Side-chain choices in a minibinder against CyaY

The starting design was a 72-residue minibinder, modelled with its first helix and third strand lying against the β-sheet of the bacterial iron-sulfur cluster assembly protein CyaY. All structures and binding effects here were computed, not measured, and may be mistaken.

Target sequence: MDDTTFLKLADACLERIATWLEDFDPDELDFTPSDGVITLEFADGKRFVLNRQTAASQMWFAAGARAWHFDWDAQAKTWVGDKVGVELCACIAEAVTEKLGREVRMA

Starting binder sequence: HPLSPAEQAERIRQLREELRPLVAEVIRILEARGIHNLRVRAFVEPDGYFEMAIEDADTGEVFAAASAPIEQ

The two are predicted to dock like this:
Amino acid sequence: MDDTTFLKLADACLERIATWLEDFDPDELDFTPSDGVITLEFADGKRFVLNRQTAASQMWFAAGARAWHFDWDAQAKTWVGDKVGVELCACIAEAVTEKLGREVRMA
Amino acid sequence: HPLSPAEQAERIRQLREELRPLVAEVIRILEARGIHNLRVRAFVEPDGYFEMAIEDADTGEVFAAASAPIEQ
């Protein structure tokens, strides 16, 4: 995948996640978008990080002691984990669900 | 066939050298975005991947990780 196409898809993904995160009470879950990175910050001060990694043409997500790497699947039009095949939005929603102790869904 | 212990050790040494520039670049990116107090922890996962995790030095929270399979 060329870098221009990757950046377009990656930035659309970051924008979608940021839009979803706007719906949370910031006292429960706040976020900081910064060129290519979204940091999720929880009430206990712990942070999850979503970033685009252009050198690998991947989206990277880290939560607690785990990290995932996602490739763009052009046929499914989604970001899919390179080890387990989990979809990126589902992965983030599950990590936030576990962290908050209540189910959250991404639209 | 499976690698001997000596072959696995040499493969891990090679992977550490291959991943080091990527890890350094990711650290620069994270620090530029205000994520500081970072350490790198290198280890082998149960699934046979060599991993270099970039963590908060005090809490062990992972902010990024680079990985590669030891056996192809």

On the binder's helix, L22 and V26 rested against target W60, while R33 formed a salt bridge with target D35. Binder F63 covered target R47 and V49, and the backbones of binder V62 and A65 hydrogen-bonded to target G64 and H69, respectively. Binder E45, D47 and Y49 gathered around target K83.

The first candidate, I29L, was predicted to impair binding. On the helix, I29 had only grazed target V37 and Q53. The leucine variant could not be placed reliably, so contacts did not explain the cost of this modest change in shape.

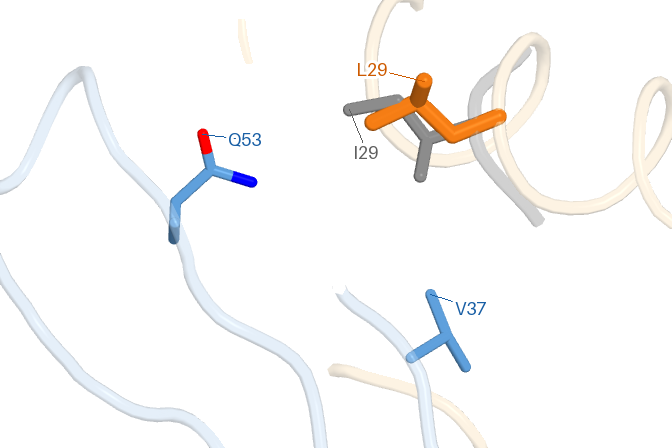
I29L overlaid on the earlier pose near target V37 and Q53, with the old side chain gray, the new one orange and target residues blue. Only one of the repeated predictions is pictured each time, with dashes for its possible hydrogen bonds; some don't hold up in repeat predictions, and the text doesn't count them.

R33F was also predicted to impair binding. The arginine had lain against target S34 and V37 while pairing with D35, and its replacement left no dependable pose. A rigid, bulky ring may fit poorly beside this partly polar patch.

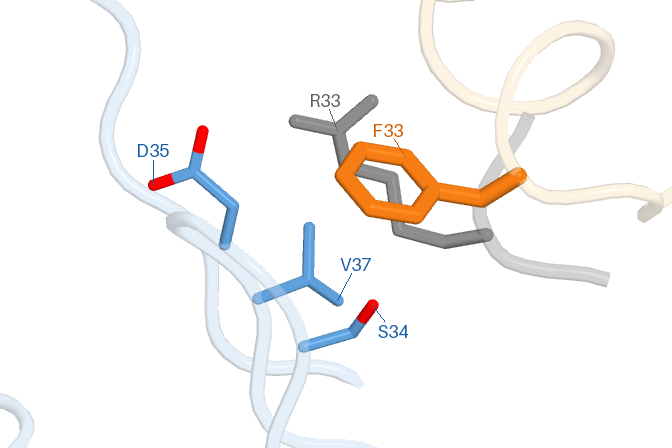
R33F beside target S34, D35 and V37.

With V26L, the prediction was again impaired binding. Valine had met target W60 from the helix, whereas the variant's placement was uncertain. There may have been too little room for a longer side chain.

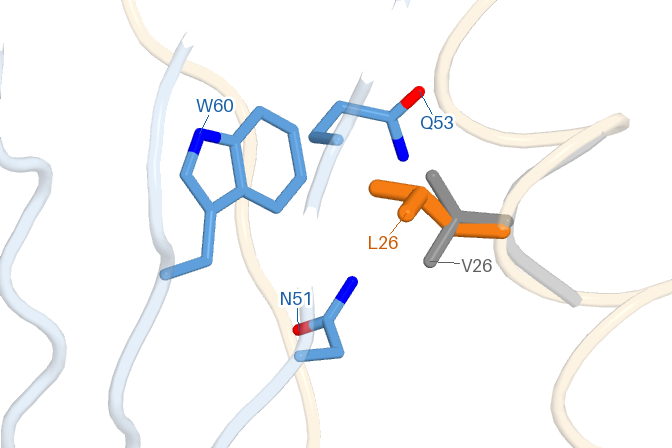
V26L overlaid on the earlier pose, with target N51, Q53 and W60.

V26G and I35F together were predicted to improve binding greatly. Glycine gave up the contact with target W60 and just brushed Q53. In the loop after the helix, I35 had scarcely reached target T39 and V49, but F35 settled against both and against R47. Binder R33 lost its salt bridge. The ring plausibly covered more of the sheet while glycine relieved crowding, although their contributions were not separated. Both substitutions were carried forward in the best design so far.

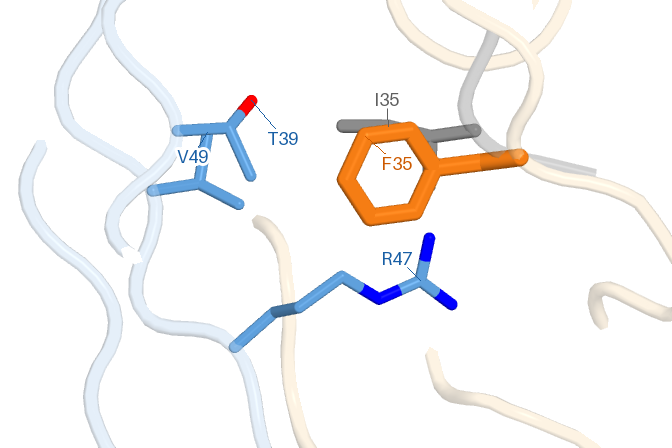
I35F with target T39, R47 and V49.

Combining E25T with F63W was predicted to impair binding severely. Helix position 25 still only skimmed target Q53, and W63 on the third strand kept the contacts with target R47 and V49. However, binder F35 lost target T39, and binder L22 shifted from target Q53 to A56. The larger ring may have displaced its neighbours, though the threonine could also have contributed.

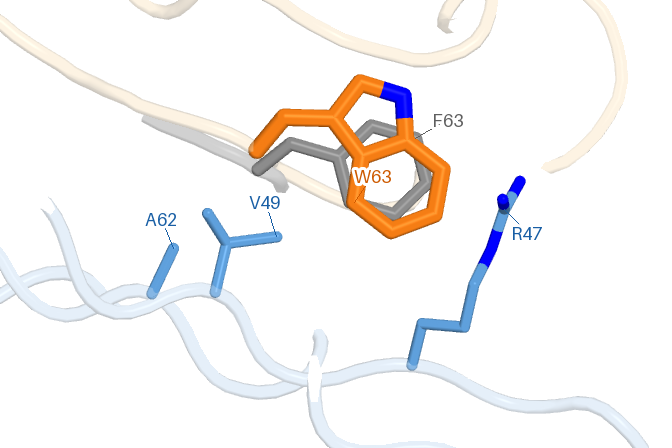
F63W with target R47, V49 and A62.

The candidate carrying F63L and A64L was predicted to impair binding sharply and had no trustworthy pose. Binder F63 had covered target R47 and V49, while A64 lightly touched target W60 and A62. Losing the ring, crowding the adjacent position, or both could have unseated the strand.

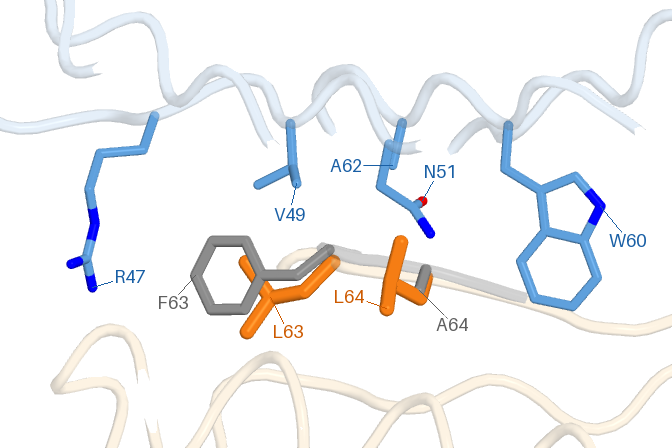
F63L and A64L among target R47, V49, N51, W60 and A62.

E25Q was predicted to impair binding. Like the glutamate, glutamine made only glancing contact with target Q53, adding a similarly faint one with A55. The lost negative charge may have mattered, but the contacts offered no clear cause.

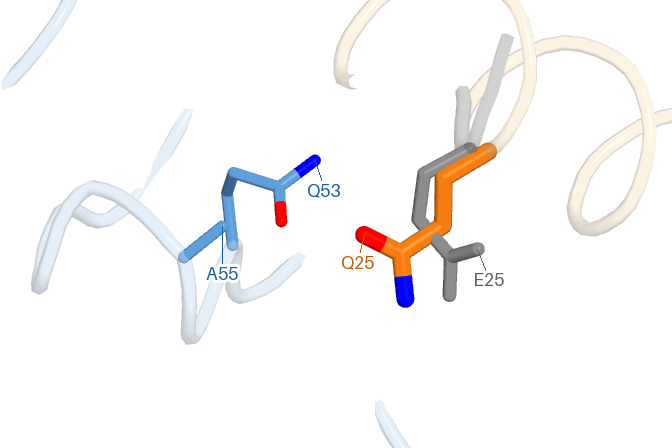
E25Q near target Q53 and A55.

For F63Y with A65L, the computed result was greatly impaired binding. Tyrosine kept the ring's contacts and added a hydrogen bond to target R47. Binder L65 retained its backbone bond to target H69 and reached A67, while target K83 exchanged binder E45 for E51 as a partner. Perhaps burying a hydroxyl or accommodating leucine cost more than the new contacts returned.

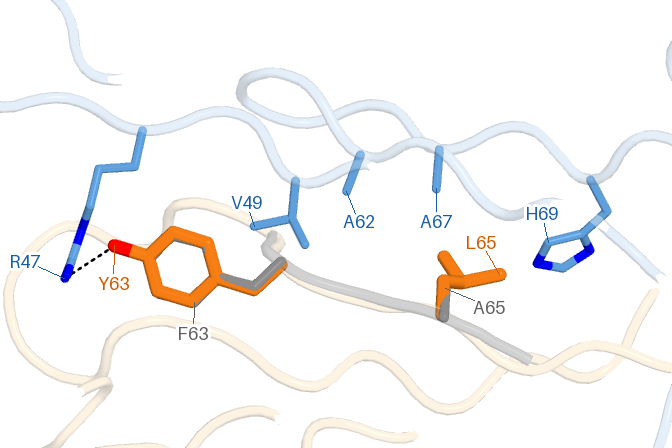
F63Y and A65L with target R47, V49, A62, A67 and H69.

On its own, A65S was predicted to impair binding. Serine preserved the strand's backbone bond to target H69 and added a side-chain hydrogen bond to it, but binder L22 lost contact with target Q53. A hydroxyl must shed water to bond at an interface, and that exchange may not have paid here.

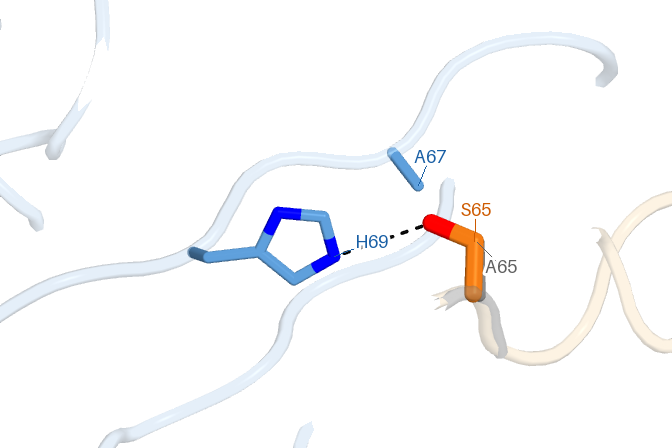
A65S beside target A67 and H69.

The pair V62L and A64G was predicted to impair binding substantially. In the loop, L62 kept the backbone bond to target G64 and extended its reach from target A65 to R66 and A67. Binder G64 lost alanine's light touch on target W60, and binder F35 lost target T39. Glycine may have loosened the strand, or leucine may have shifted it.

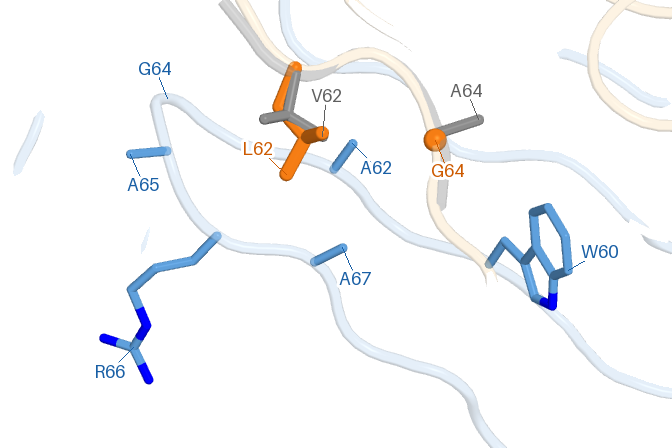
V62L and A64G with target W60, A62, G64, A65, R66 and A67.

F35H with G60Y was predicted to impair binding heavily, and no reliable pose emerged. Binder F35 had spanned target T39, R47 and V49, while the loop residue G60 had just brushed target G64. A smaller, more polar ring could have weakened that packing, and tyrosine could have strained a loop suited to glycine.

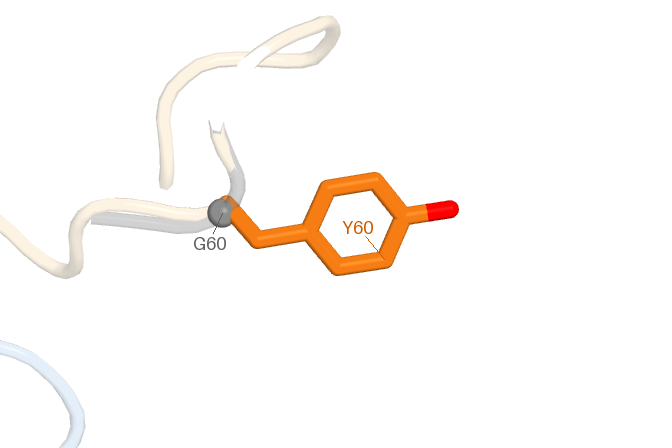
G60Y overlaid on the earlier design's pose.

Y49W together with F63L was predicted to impair binding severely. On the binder's second strand, W49 lay against target K83 just as tyrosine had. Binder L63 still met target V49 but no longer covered R47, which gained a salt bridge with binder D56, and binder L22 lost target Q53. Removing the flat ring from beside the arginine was a plausible cause, although the tryptophan could have shared the blame.

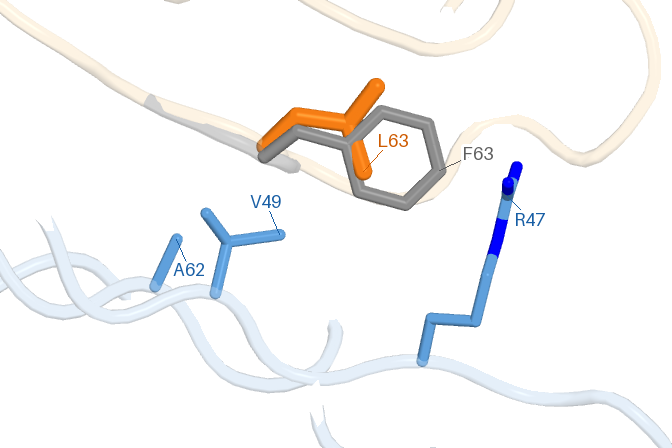
F63L with target R47, V49 and A62.

F35A alone was predicted to impair binding greatly, leaving the binder's position unresolved. A methyl group cannot span target T39, R47 and V49 as the ring had. This single substitution pointed to F35 as an anchor, without revealing how much G26 had helped.

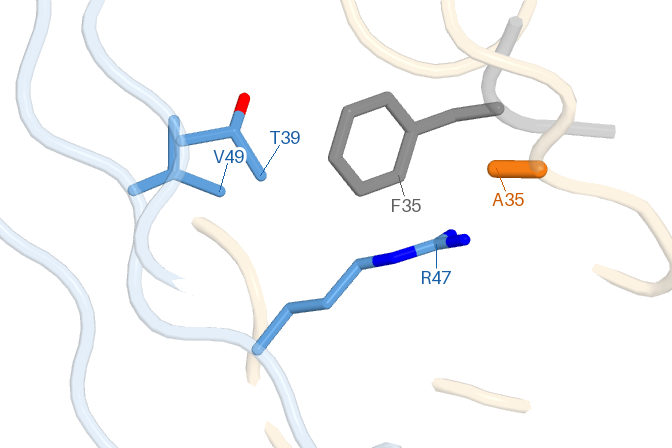
F35A with target T39, R47 and V49.

R33A was predicted to improve binding. In the best design so far, the arginine had hydrogen-bonded to the backbone of target S34 and D35. Alanine gave up those bonds but still met target V37. Elsewhere, binder E25 and I29 came to rest on target Q53 and N51, respectively, and binder D56 gained a salt bridge with target R47. The smaller side chain probably let the helix settle more snugly. A33 was carried forward with G26 and F35.

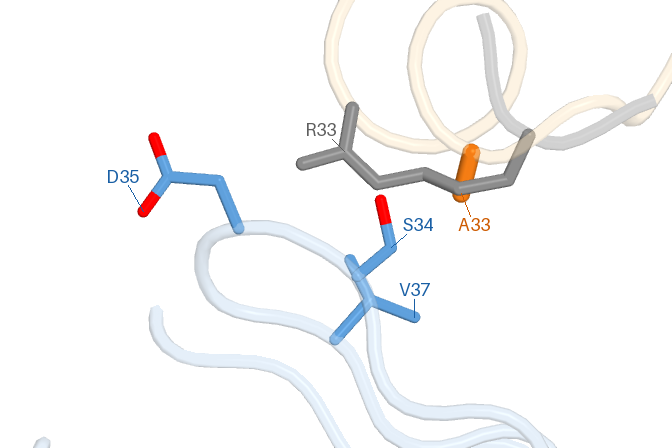
R33A beside target S34, D35 and V37.

V62T left predicted binding essentially unchanged. Threonine kept both the backbone bond to target G64 and the contact with target A65. The two side chains have nearly the same branched shape, which may have mattered more than polarity at this loop position. Valine stayed in the best design so far.

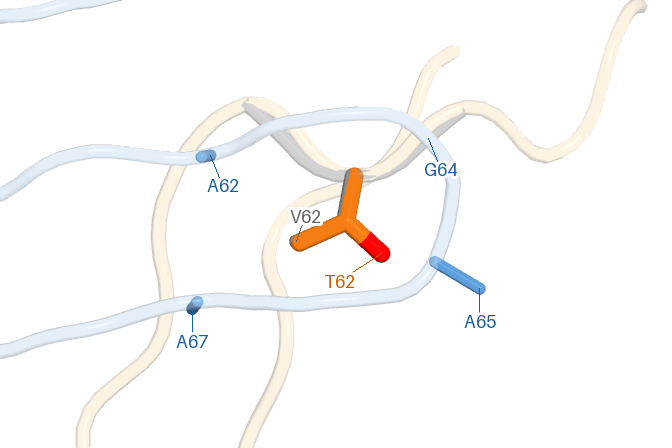
V62T with target A62, G64, A65 and A67.

A33H and S67Q together were predicted to impair binding greatly. Histidine kept the contact with target V37 and added packing and hydrogen bonds with S34. On the third strand, S67 had only grazed target H69 and K83, whereas Q67 hydrogen-bonded to both and to D82. Yet binder E25, I29 and D56 lost the contacts that had arrived with A33. The larger side chains may have propped the surfaces apart, though neither substitution was tested alone.

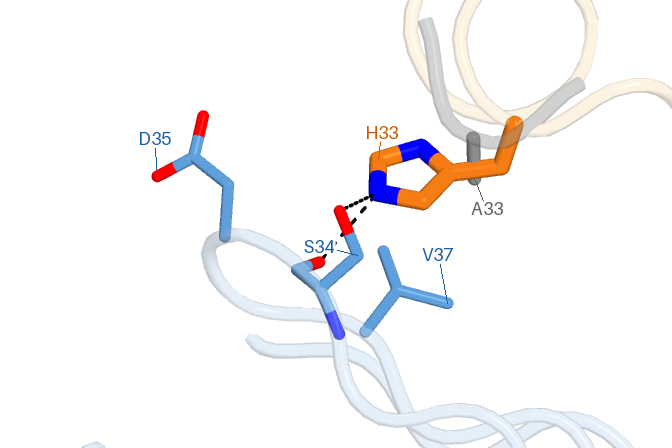
A33H beside target S34, D35 and V37.

The best design overall carried V26G, R33A and I35F. It was predicted to bind far better than the starting design, and its interface was modelled with confidence.

Final binder sequence: HPLSPAEQAERIRQLREELRPLVAEGIRILEAAGFHNLRVRAFVEPDGYFEMAIEDADTGEVFAAASAPIEQ

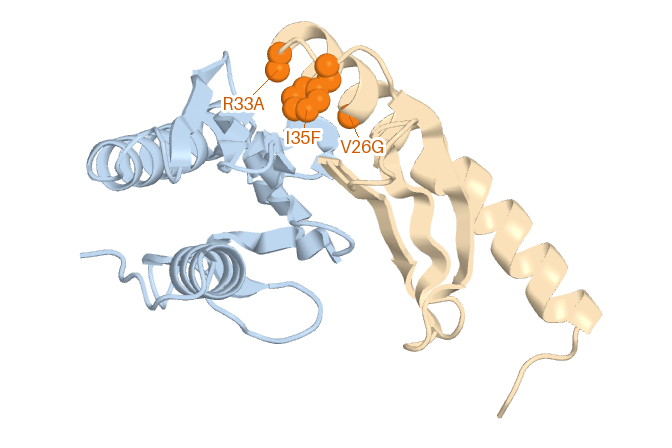
The whole final complex, with the target pale blue, the binder pale orange and the side chains that differ from the start as orange spheres.

Against CyaY, the predictions favored phenylalanine at binder positions 35 and 63, together covering target T39, R47 and V49. Every candidate that replaced either ring fared far worse, although only F35A did so in isolation. Along the binder's helix, they favored small residues at 26 and 33, with G26 assessed only alongside F35, while L22, E25 and I29 rested on the target around N51, Q53 and A55.

The rest of the modelled interface included backbone bonds from binder positions 62 and 65, binder A64 against target W60, binder E61 beside target K46, and acidic partners for the target's positive charges: D56 for R47, and E45 and D47 for K83, with binder Y49 alongside. The predictions favored valine or threonine at 62 and keeping alanine at 64 and 65. They argued against bulk at 26 and 33, and against adding hydrogen bonds at the expense of close packing elsewhere.